# Mutating an antibody Fv against a Methylocystis DsrE family protein

The target is a DsrE family protein from Methylocystis: MDRRGVFRGTLAAAAGWFGVARAVGEERAPMKVVYHLSDFDKADFVLHNMRVHYEHATGPTTLALVVHGPAVRAFHRDGSGVTQERFAGLSKRGVTPYICAVALRGHNMEEKDLTPGFQVVEAGTVRLAELQRDGYLYIRP

The starting Fv, with each chain numbered sequentially: VH: EVQLVESGGGLIQPGGSLRLSCAASGLTVGLYNMSWVRQAPGKGLEWVSVIYILGKTHYADSVKGRFTISRDNSKNTLYLQMNSLRAEDTAVYYCARLLPADASWGQGTLVTVSS VL: DIQMTQSPSSLSASVGDRVTITCQASQDIFPFLNWYQQKPGKAPKLLIYDASSLQTGVPSRFSGSGSGTDFTFTISSLQPEDIATYYCQQYKNDVYTFGQGTRLEIK

Predicted starting complex, target first:
């Protein structure tokens, strides 16, 4: 909506009832984005999209990842080494990765079976909703 | 600055064995998938083997069963044990991190397999 | 295994010419394709990653494009220092398959 960043002072207030509506030249607020990964076959594409997002970001950017559904199998520690390396690279950039416990159980997986770095949440869809409520924009590639 | 320095190449007879080493600085070998890539004289690049971050290994069909990739994280060093060498294994062997946007290659070490 | 077919195998062009090299994969690998330059006696150098992203420090005359199975590498205005062999390389799966290479010469 309207930009109400830093104002240079109150001098305009003496001129009447209009507020200090002059937009202050300011940097944009940090962008928060959650990437939703639910399809096994899209794991590497989603991770790639997140890397590209960081490479082209023009300001402060916070990315989160929520993995649920069949996609949890892409992060089995015995799985793809290429996927594991892409994931580790994002973790080093400060991505917060969440994985759904319900989905893990549904695919006969436990936290010990995962590549390291995930925060396990009971329900991935609930975490997606919580993040969006907290101002995360939603992307499902 | 990332540096990868291969060593251990040389001349050997068919059926022999060599162990290649790749000493790394500026990167930690255990944090990346690390590969060996070779190039026969006058030929193209051929990927040989990878060791993944979590320790699983993979090999090209042409070397499977004869070559073993390993690493020693305490020495920050990647290895390739080559057994049952054949004339067609003659090549320059490169140690490489094939990470997109951040690829790193050594200068290579020559292995010649000749009777 | 994913097969990579690179063409042409060799190419001769004049300084200032536009040069185009192609690479075809046996299955959809987009965007997981890199382009490398290799000069005689040297290790390969990454120029383009993820089909179209220019590596840091690489001149803007180099570019990559493509999708699905078909990829193109372009030098918009050939310079003398671009004499090299160029390779495409896929990294979609757990192996890293290279194309056969294209040897580029200056007329």
């Amino acid at each position: 909506m309207d930009r109400r960043g830093v104002f240079r002072g109150t001098l305009a207030a003496a001129a009447g009832w209009f507020g200090v509506a002059r937009a202050v030249g300011e940097e944009r607020a940090p962008m928060k984005v959650v990437y939703h990964l639910s399809d096994f076959d899209k794991a590497d594409f989603v991770l790639h999209n997140m890397r590209v997002h960081y490479e082209h970001a023009t300001g402060p950017t916070t990315l989160a990842l929520v993995v649920h559904g069949p996609a949890v199998r892409a992060f089995h520690r015995d799985g793809s080494g290429v996927t594991q390396e892409r994931f580790a690279g994002l973790s080093k950039r400060g991505v917060t990765p969440y994985i759904c416990a319900v989905a893990l159980r549904g695919h006969n997986m436990e936290e010990k079976d995962l590549t390291p770095g995930f925060q396990v949440v009971e329900a991935g869809t609930v975490r997606l909703a919580e993040l969006q409520r907290d101002g995360y924009l939603y992307i499902r590639p | 600055e990332v540096q990868l320095v291969e060593s251990g190449g040389g001349l050997i007879q068919p059926g022999g064995s060599l162990r290649l080493s790749c000493a790394a600085s500026g990167l930690t070998v255990g944090l990346y998938n690390m590969s060996w890539v070779r190039q026969a004289p006058g030929k193209g690049l051929e990927w040989v083997s990878v060791i993944y971050i979590l320790g699983k290994t993979h090999y090209a069909d042409s070397v499977k069963g004869r070559f073993t990739i390993s690493r020693d994280n305490s020495k920050n060093t990647l290895y390739l044990q080559m057994n049952s060498l054949r004339a067609e294994d003659t090549a320059v062997y490169y140690c490489a991190r094939l990470l997109p946007a951040d690829a790193s290659w050594g200068q290579g070490t020559l292995v010649t397999v000749s009777s | 295994d994913i097969q990579m077919t690179q063409s042409p195998s060799s190419l001769s062009a004049s300084v200032g010419d536009r040069v185009t090299i192609t690479c075809q994969a046996s299955q959809d690998i987009f965007p997981f394709l890199n382009w490398y330059q290799q000069k005689p006696g040297k290790a390969p150098k990454l120029l383009i990653y993820d089909a179209s992203s220019l590596q840091t420090g690489v001149p803007s005359r180099f570019s990559g494009s493509g999708s699905g199975t078909d990829f193109t590498f372009t030098i918009s205005s050939l310079q003398p220092e671009d004499i090299a062999t160029y390779y495409c390389q896929q990294y979609k799966n757990d192996v890293y398959t290279f194309g056969q290479g294209t040897r580029l010469e200056i007329k």

Every structure and every verdict on binding here is a computed prediction, not a measurement.

## H:L54R

The first mutant puts arginine at H:L54 in CDR-H2 and scores far below the starting Fv (H: and L: mark the antibody's heavy and light chains; target residues have no prefix). The leucine lies against R77, Q84 and P116. The mutant cannot be placed reliably, so repulsion from R77 is only a plausible explanation. The starting Fv remains the working design.

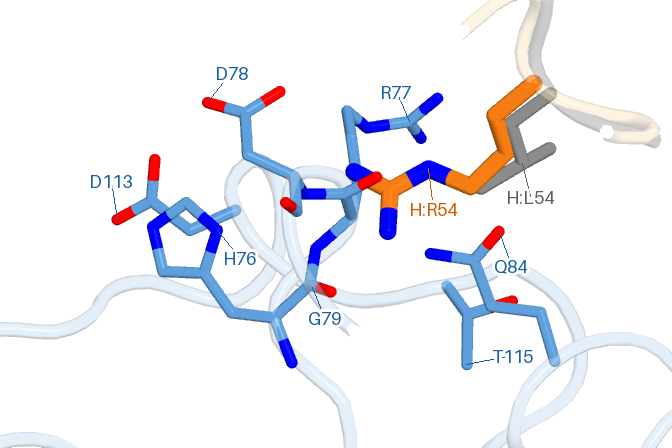
H:L54R laid onto the earlier pose near R77, Q84 and T115, with the old side chain gray, the new one orange and target residues blue. Here and below, any dashes link polar atoms that lie close in one sampled model; some don't hold up in repeat predictions, and the text doesn't count them.

## H:I53L and L:Y91N

Pairing H:I53L in CDR-H2 with L:Y91N in CDR-L3 is computed to be favorable. The leucine keeps isoleucine's contact with E85 and also reaches Q84. The asparagine retains the backbone hydrogen bond to R86 and replaces aromatic packing with further hydrogen bonding to that arginine. Elsewhere, H:L99 gains contact with R86, while L:Y49 loses its hydrogen bond to E55. Neither mutation can be credited alone, and both enter the working design.

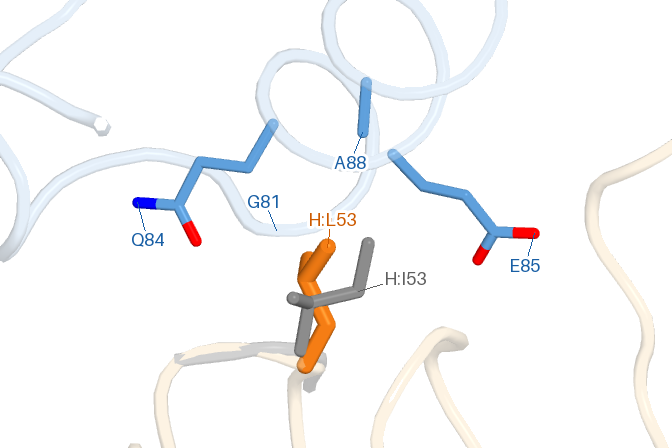
H:I53L beside G81, Q84, E85 and A88.

## L:D50T

With L:D50T in CDR-L2, the modelled interface deteriorates. Either side chain rests against H48, but only aspartate forms a salt bridge with R51. Losing that charge pair is the likely cost, and the aspartate stays.

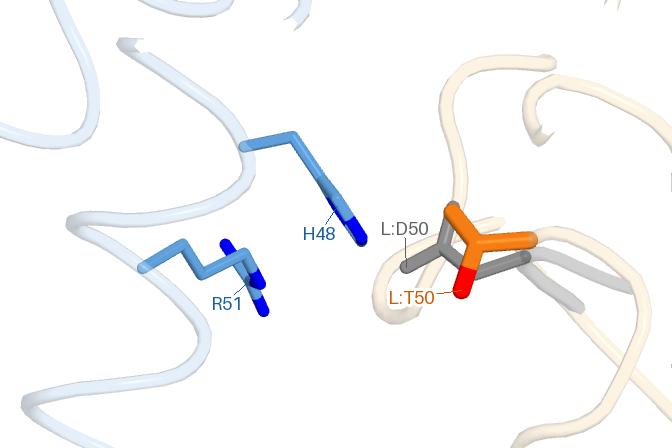
L:D50T with H48 and R51.

## H:Y32T

The CDR-H1 mutant H:Y32T scores level with the working design and is not kept. Threonine hydrogen-bonds to E85 where tyrosine leans against it, and L:Y49 now meets R51. These gains may be offset by the loss of the H:R97 salt bridge to E85 and of the H:L99 packing and L:N91 side-chain hydrogen bond at R86.

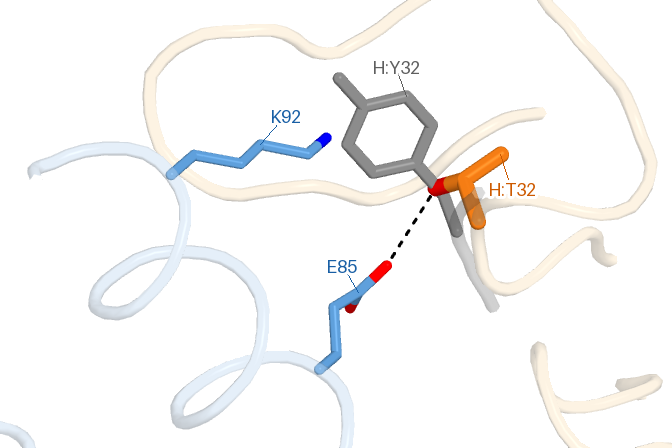
H:Y32T near E85 and K92.

## L:D94I

Isoleucine in place of L:D94, in CDR-L3, is inferior by the score. The aspartate hydrogen-bonds to the backbone of G81 and V82, at the start of a target helix, where exposed amides generally suit a carboxylate. Isoleucine touches V82 but has no side-chain acceptor, which probably explains the drop. The aspartate is retained.

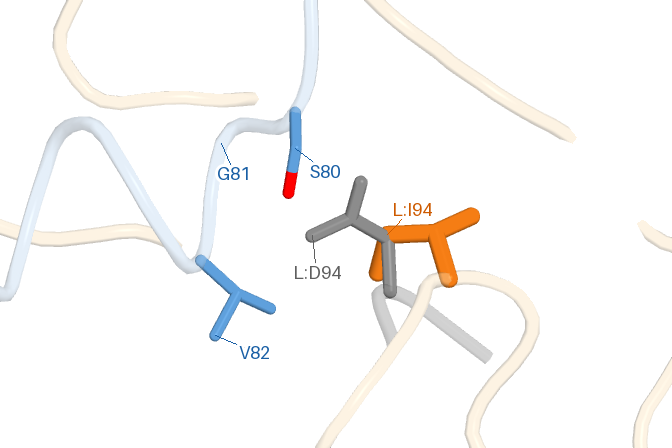
L:D94I alongside S80, G81 and V82.

## H:Y52L and H:R97Y

Combining H:Y52L in CDR-H2 with H:R97Y in CDR-H3 leaves the score essentially unchanged. Leucine covers G81 as tyrosine does. H:Y97 gives up the arginine's salt bridge to E85 and finds no lasting target partner. Meanwhile H:L99 leaves R86, and L:F30 picks up H48. The mutations could be individually neutral or could cancel, and neither is carried forward.

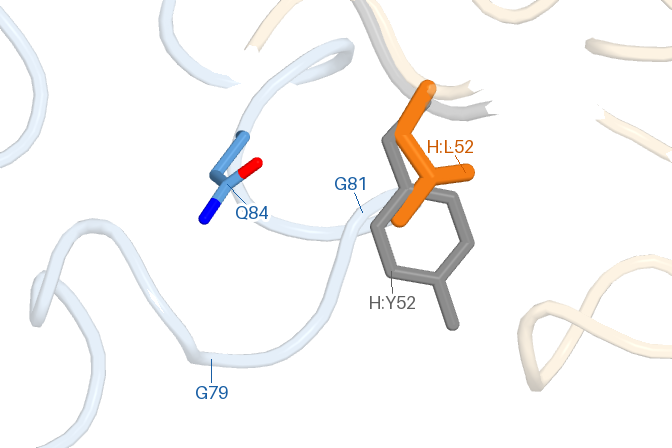
H:Y52L near G79, G81 and Q84.

## H:P100E

The modelled interface improves when H:P100 in CDR-H3 becomes glutamate. Proline only grazes E85, whereas glutamate forms salt bridges with R51 and R86 and lies along R86. The gain probably comes from placing a negative charge between these arginines, at a position that was making little contact. H:P100E joins the working design.

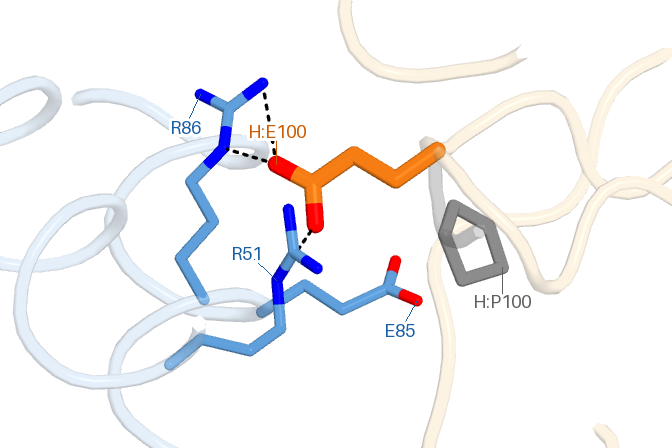
H:P100E with R51, E85 and R86.

## H:L54I

Exchanging H:L54 for its isomer isoleucine is computed to be unfavorable. Leucine spans R77, Q84, T115 and P116, but isoleucine holds only Q84, and H:N33 also loses its packing against G81. Branching closer to the backbone seems to leave the target's loops out of reach, so leucine stays.

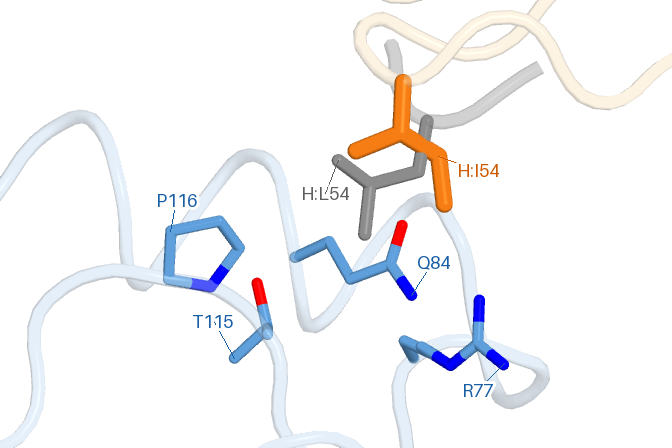
H:L54I among R77, Q84, T115 and P116.

## H:Y52T

Threonine at H:Y52 scores above the working design and is adopted. Both the old and new side chains sit against G81, so the contacts do not explain the gain. The earlier leucine here came paired with another mutation, leaving it unclear whether smaller size alone helps.

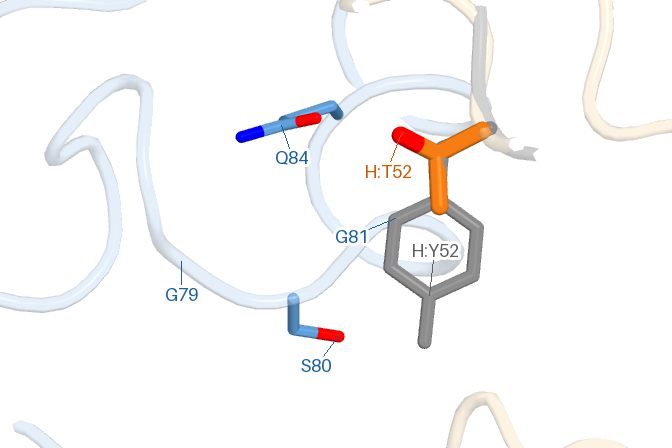
H:Y52T beside G79, S80, G81 and Q84.

## H:L53T

One residue along, H:L53T scores below the working design and is dropped. Leucine nestles against Q84 and E85 on the target helix, while threonine only brushes them. It is probably too short to cover the aliphatic parts of those side chains.

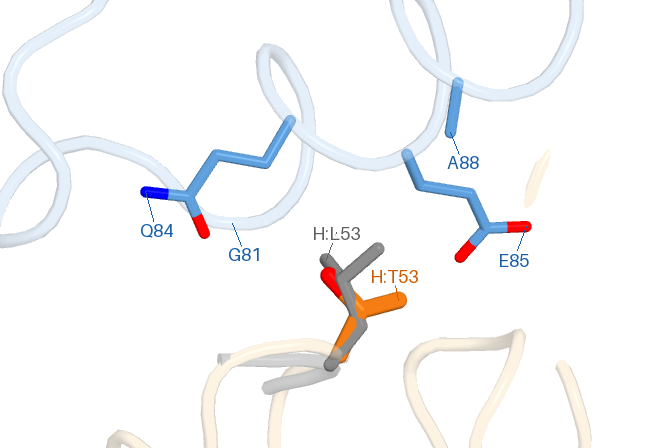
H:L53T facing G81, Q84, E85 and A88.

## L:P31L

In CDR-L1, L:P31L is computed to be neutral. Proline's contact with H48 fades to a glancing one with leucine, while the neighboring L:F30 settles against F45 and H48. The loop appears to redistribute its packing for no net gain, and the proline remains.

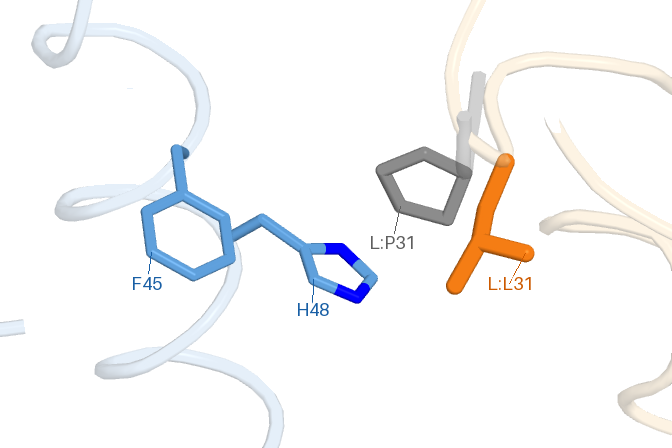
L:P31L with F45 and H48.

## H:L53E and L:D94N

With H:L53E and L:D94N together, the modelled interface deteriorates sharply. Glutamate gives up leucine's packing against Q84 and E85 and merely skims Q84 and A88, while H:N33 loses a hydrogen bond to E85. Asparagine preserves aspartate's hydrogen bonds to the G81 and V82 backbone, but loses the charge and the close fit against S80 and G81. An acid next to E85 is a reasonable suspect, although the effects cannot be separated. Both mutations are discarded.

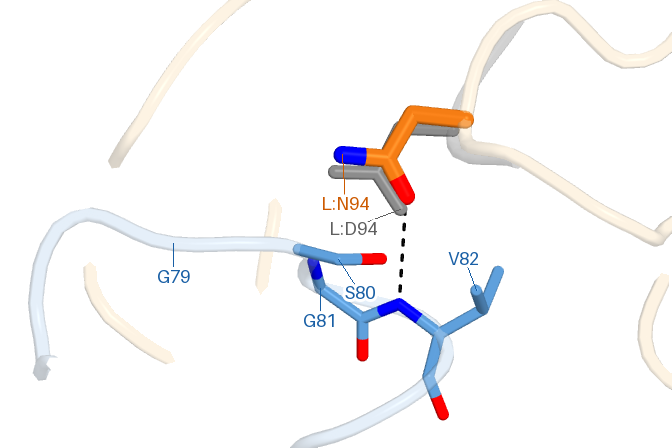
L:D94N next to G79, S80, G81 and V82.

## H:L53F

The bulkier H:L53F is inferior by the score. The ring contacts A88 instead of Q84 and E85, suggesting that hydrophobicity is not enough without the shape to fit there. Leucine, intermediate in size between threonine and phenylalanine, is kept.

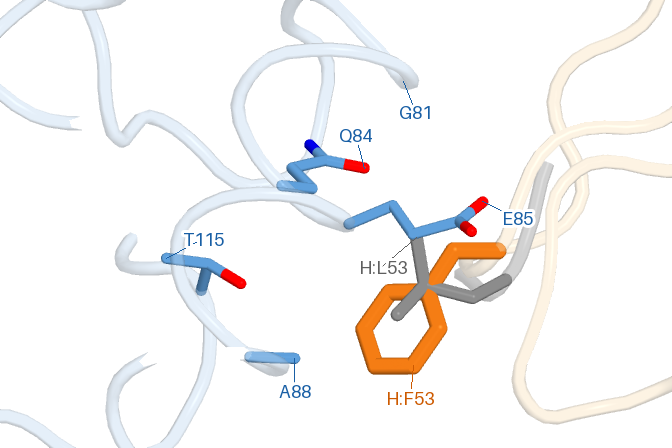
H:L53F near Q84, E85 and A88.

## H:L99E

Another acid in CDR-H3, H:L99E, makes no appreciable difference to the score. Leucine touches V82, E85 and R86; glutamate keeps E85, lets go of V82 and forms a salt bridge with R86. However, R86 loses its packing with H:E100 and its hydrogen bond to the L:N91 side chain, as though the new partner competes with the existing ones. The working design keeps leucine.

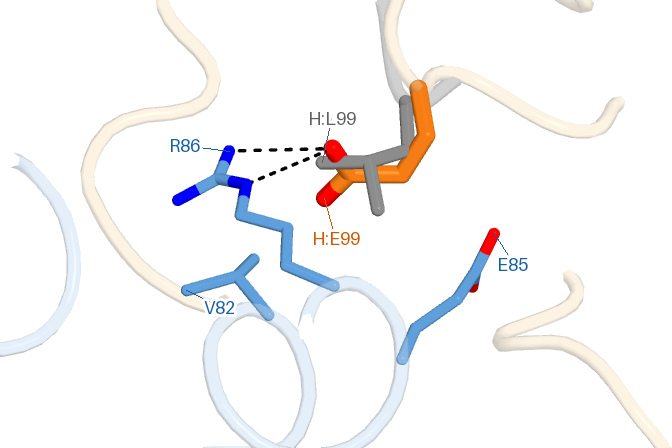
H:L99E with V82, E85 and R86.

## L:N91Q

Lengthening L:N91 to glutamine scores about the same as the working design and is not adopted. The backbone hydrogen bond to R86 survives, but the side-chain bond does not. A hydrogen bond gained between L:D50 and H48 may compensate.

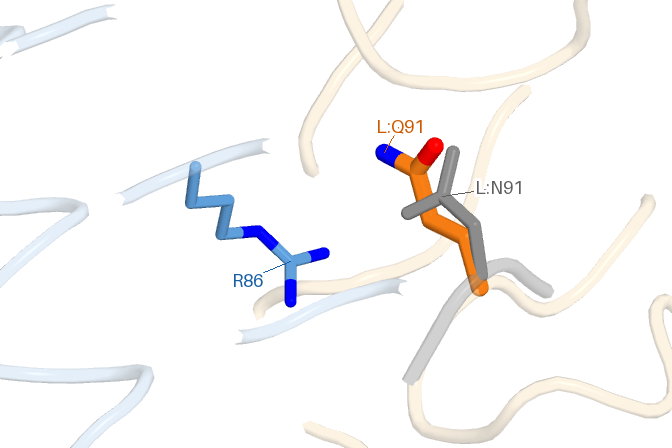
L:N91Q beside R86.

## L:Y96P

The score holds steady with L:Y96P in CDR-L3. Tyrosine rests on V82, whereas proline has no persistent target contact. H:E100 also loses its R51 salt bridge and R86 packing, and L:N91 its side-chain bond to R86, while H:L53 gains G81. The contacts do not explain why these losses are tolerated. The mutation is left out.

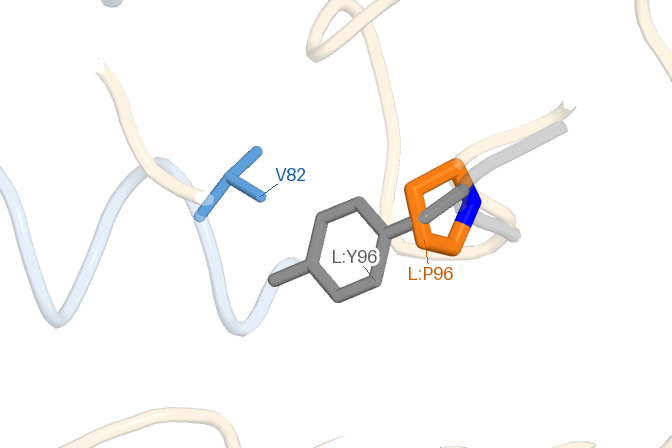
L:Y96P near V82.

## L:Y49R

The framework mutation L:Y49R is neither superior nor inferior by the score. Tyrosine scarcely reaches E55. Arginine forms a salt bridge with it but also approaches R51, so attraction and repulsion plausibly cancel. Tyrosine stays.

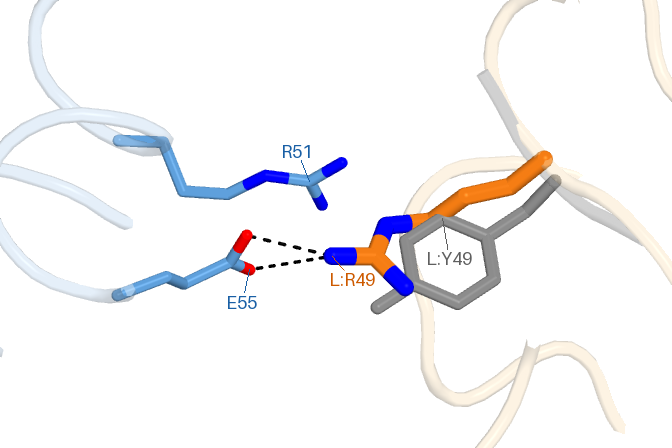
L:Y49R with R51 and E55.

## The Fv with H:Y52T, H:I53L, H:P100E and L:Y91N

The best design carries these four mutations, scores far above the starting Fv and has a confidently predicted interface.

Its sequence is: VH: EVQLVESGGGLIQPGGSLRLSCAASGLTVGLYNMSWVRQAPGKGLEWVSVITLLGKTHYADSVKGRFTISRDNSKNTLYLQMNSLRAEDTAVYYCARLLEADASWGQGTLVTVSS VL: DIQMTQSPSSLSASVGDRVTITCQASQDIFPFLNWYQQKPGKAPKLLIYDASSLQTGVPSRFSGSGSGTDFTFTISSLQPEDIATYYCQQNKNDVYTFGQGTRLEIK

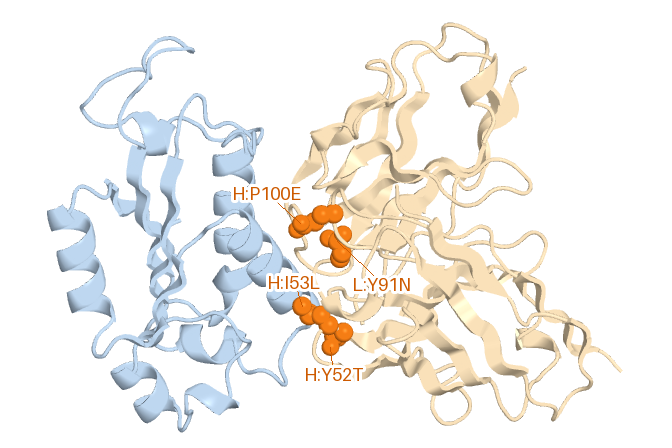
The whole final complex, with the target pale blue, the binder pale orange and side chains that differ from the start as orange spheres.

## What this target wants from a binder

The predictions favor a binder centered on the helical stretch from G81 to R86. H:N33 hydrogen-bonds to G81 and E85, H:R97 pairs with E85, and H:L99 and L:F32 lie against R86. Neither H:N33 nor L:F32 is tested by mutation, so their importance rests on contacts alone.

In CDR-H2, the predicted preference is for precise shape: leucine at H:53 against Q84 and E85, and leucine at H:54 reaching R77, T115 and P116. Threonine is favored over tyrosine at H:52, for reasons the contacts leave open.

The models also favor well-placed acids: glutamate at H:100 between R51 and R86, aspartate at L:50 near H48 and R51, and aspartate at L:94 against the G81 and V82 backbone. At L:91, either asparagine or glutamine preserves the backbone bond to R86.

The predictions argue against arginine or isoleucine at H:54, against threonine, phenylalanine and possibly an acid at H:53, and against trading the aspartates at L:50 and L:94 for neutral, β-branched residues. A new salt bridge brings no computed benefit here when it displaces existing contacts, as at H:99, or comes with a nearby like charge, as at L:49.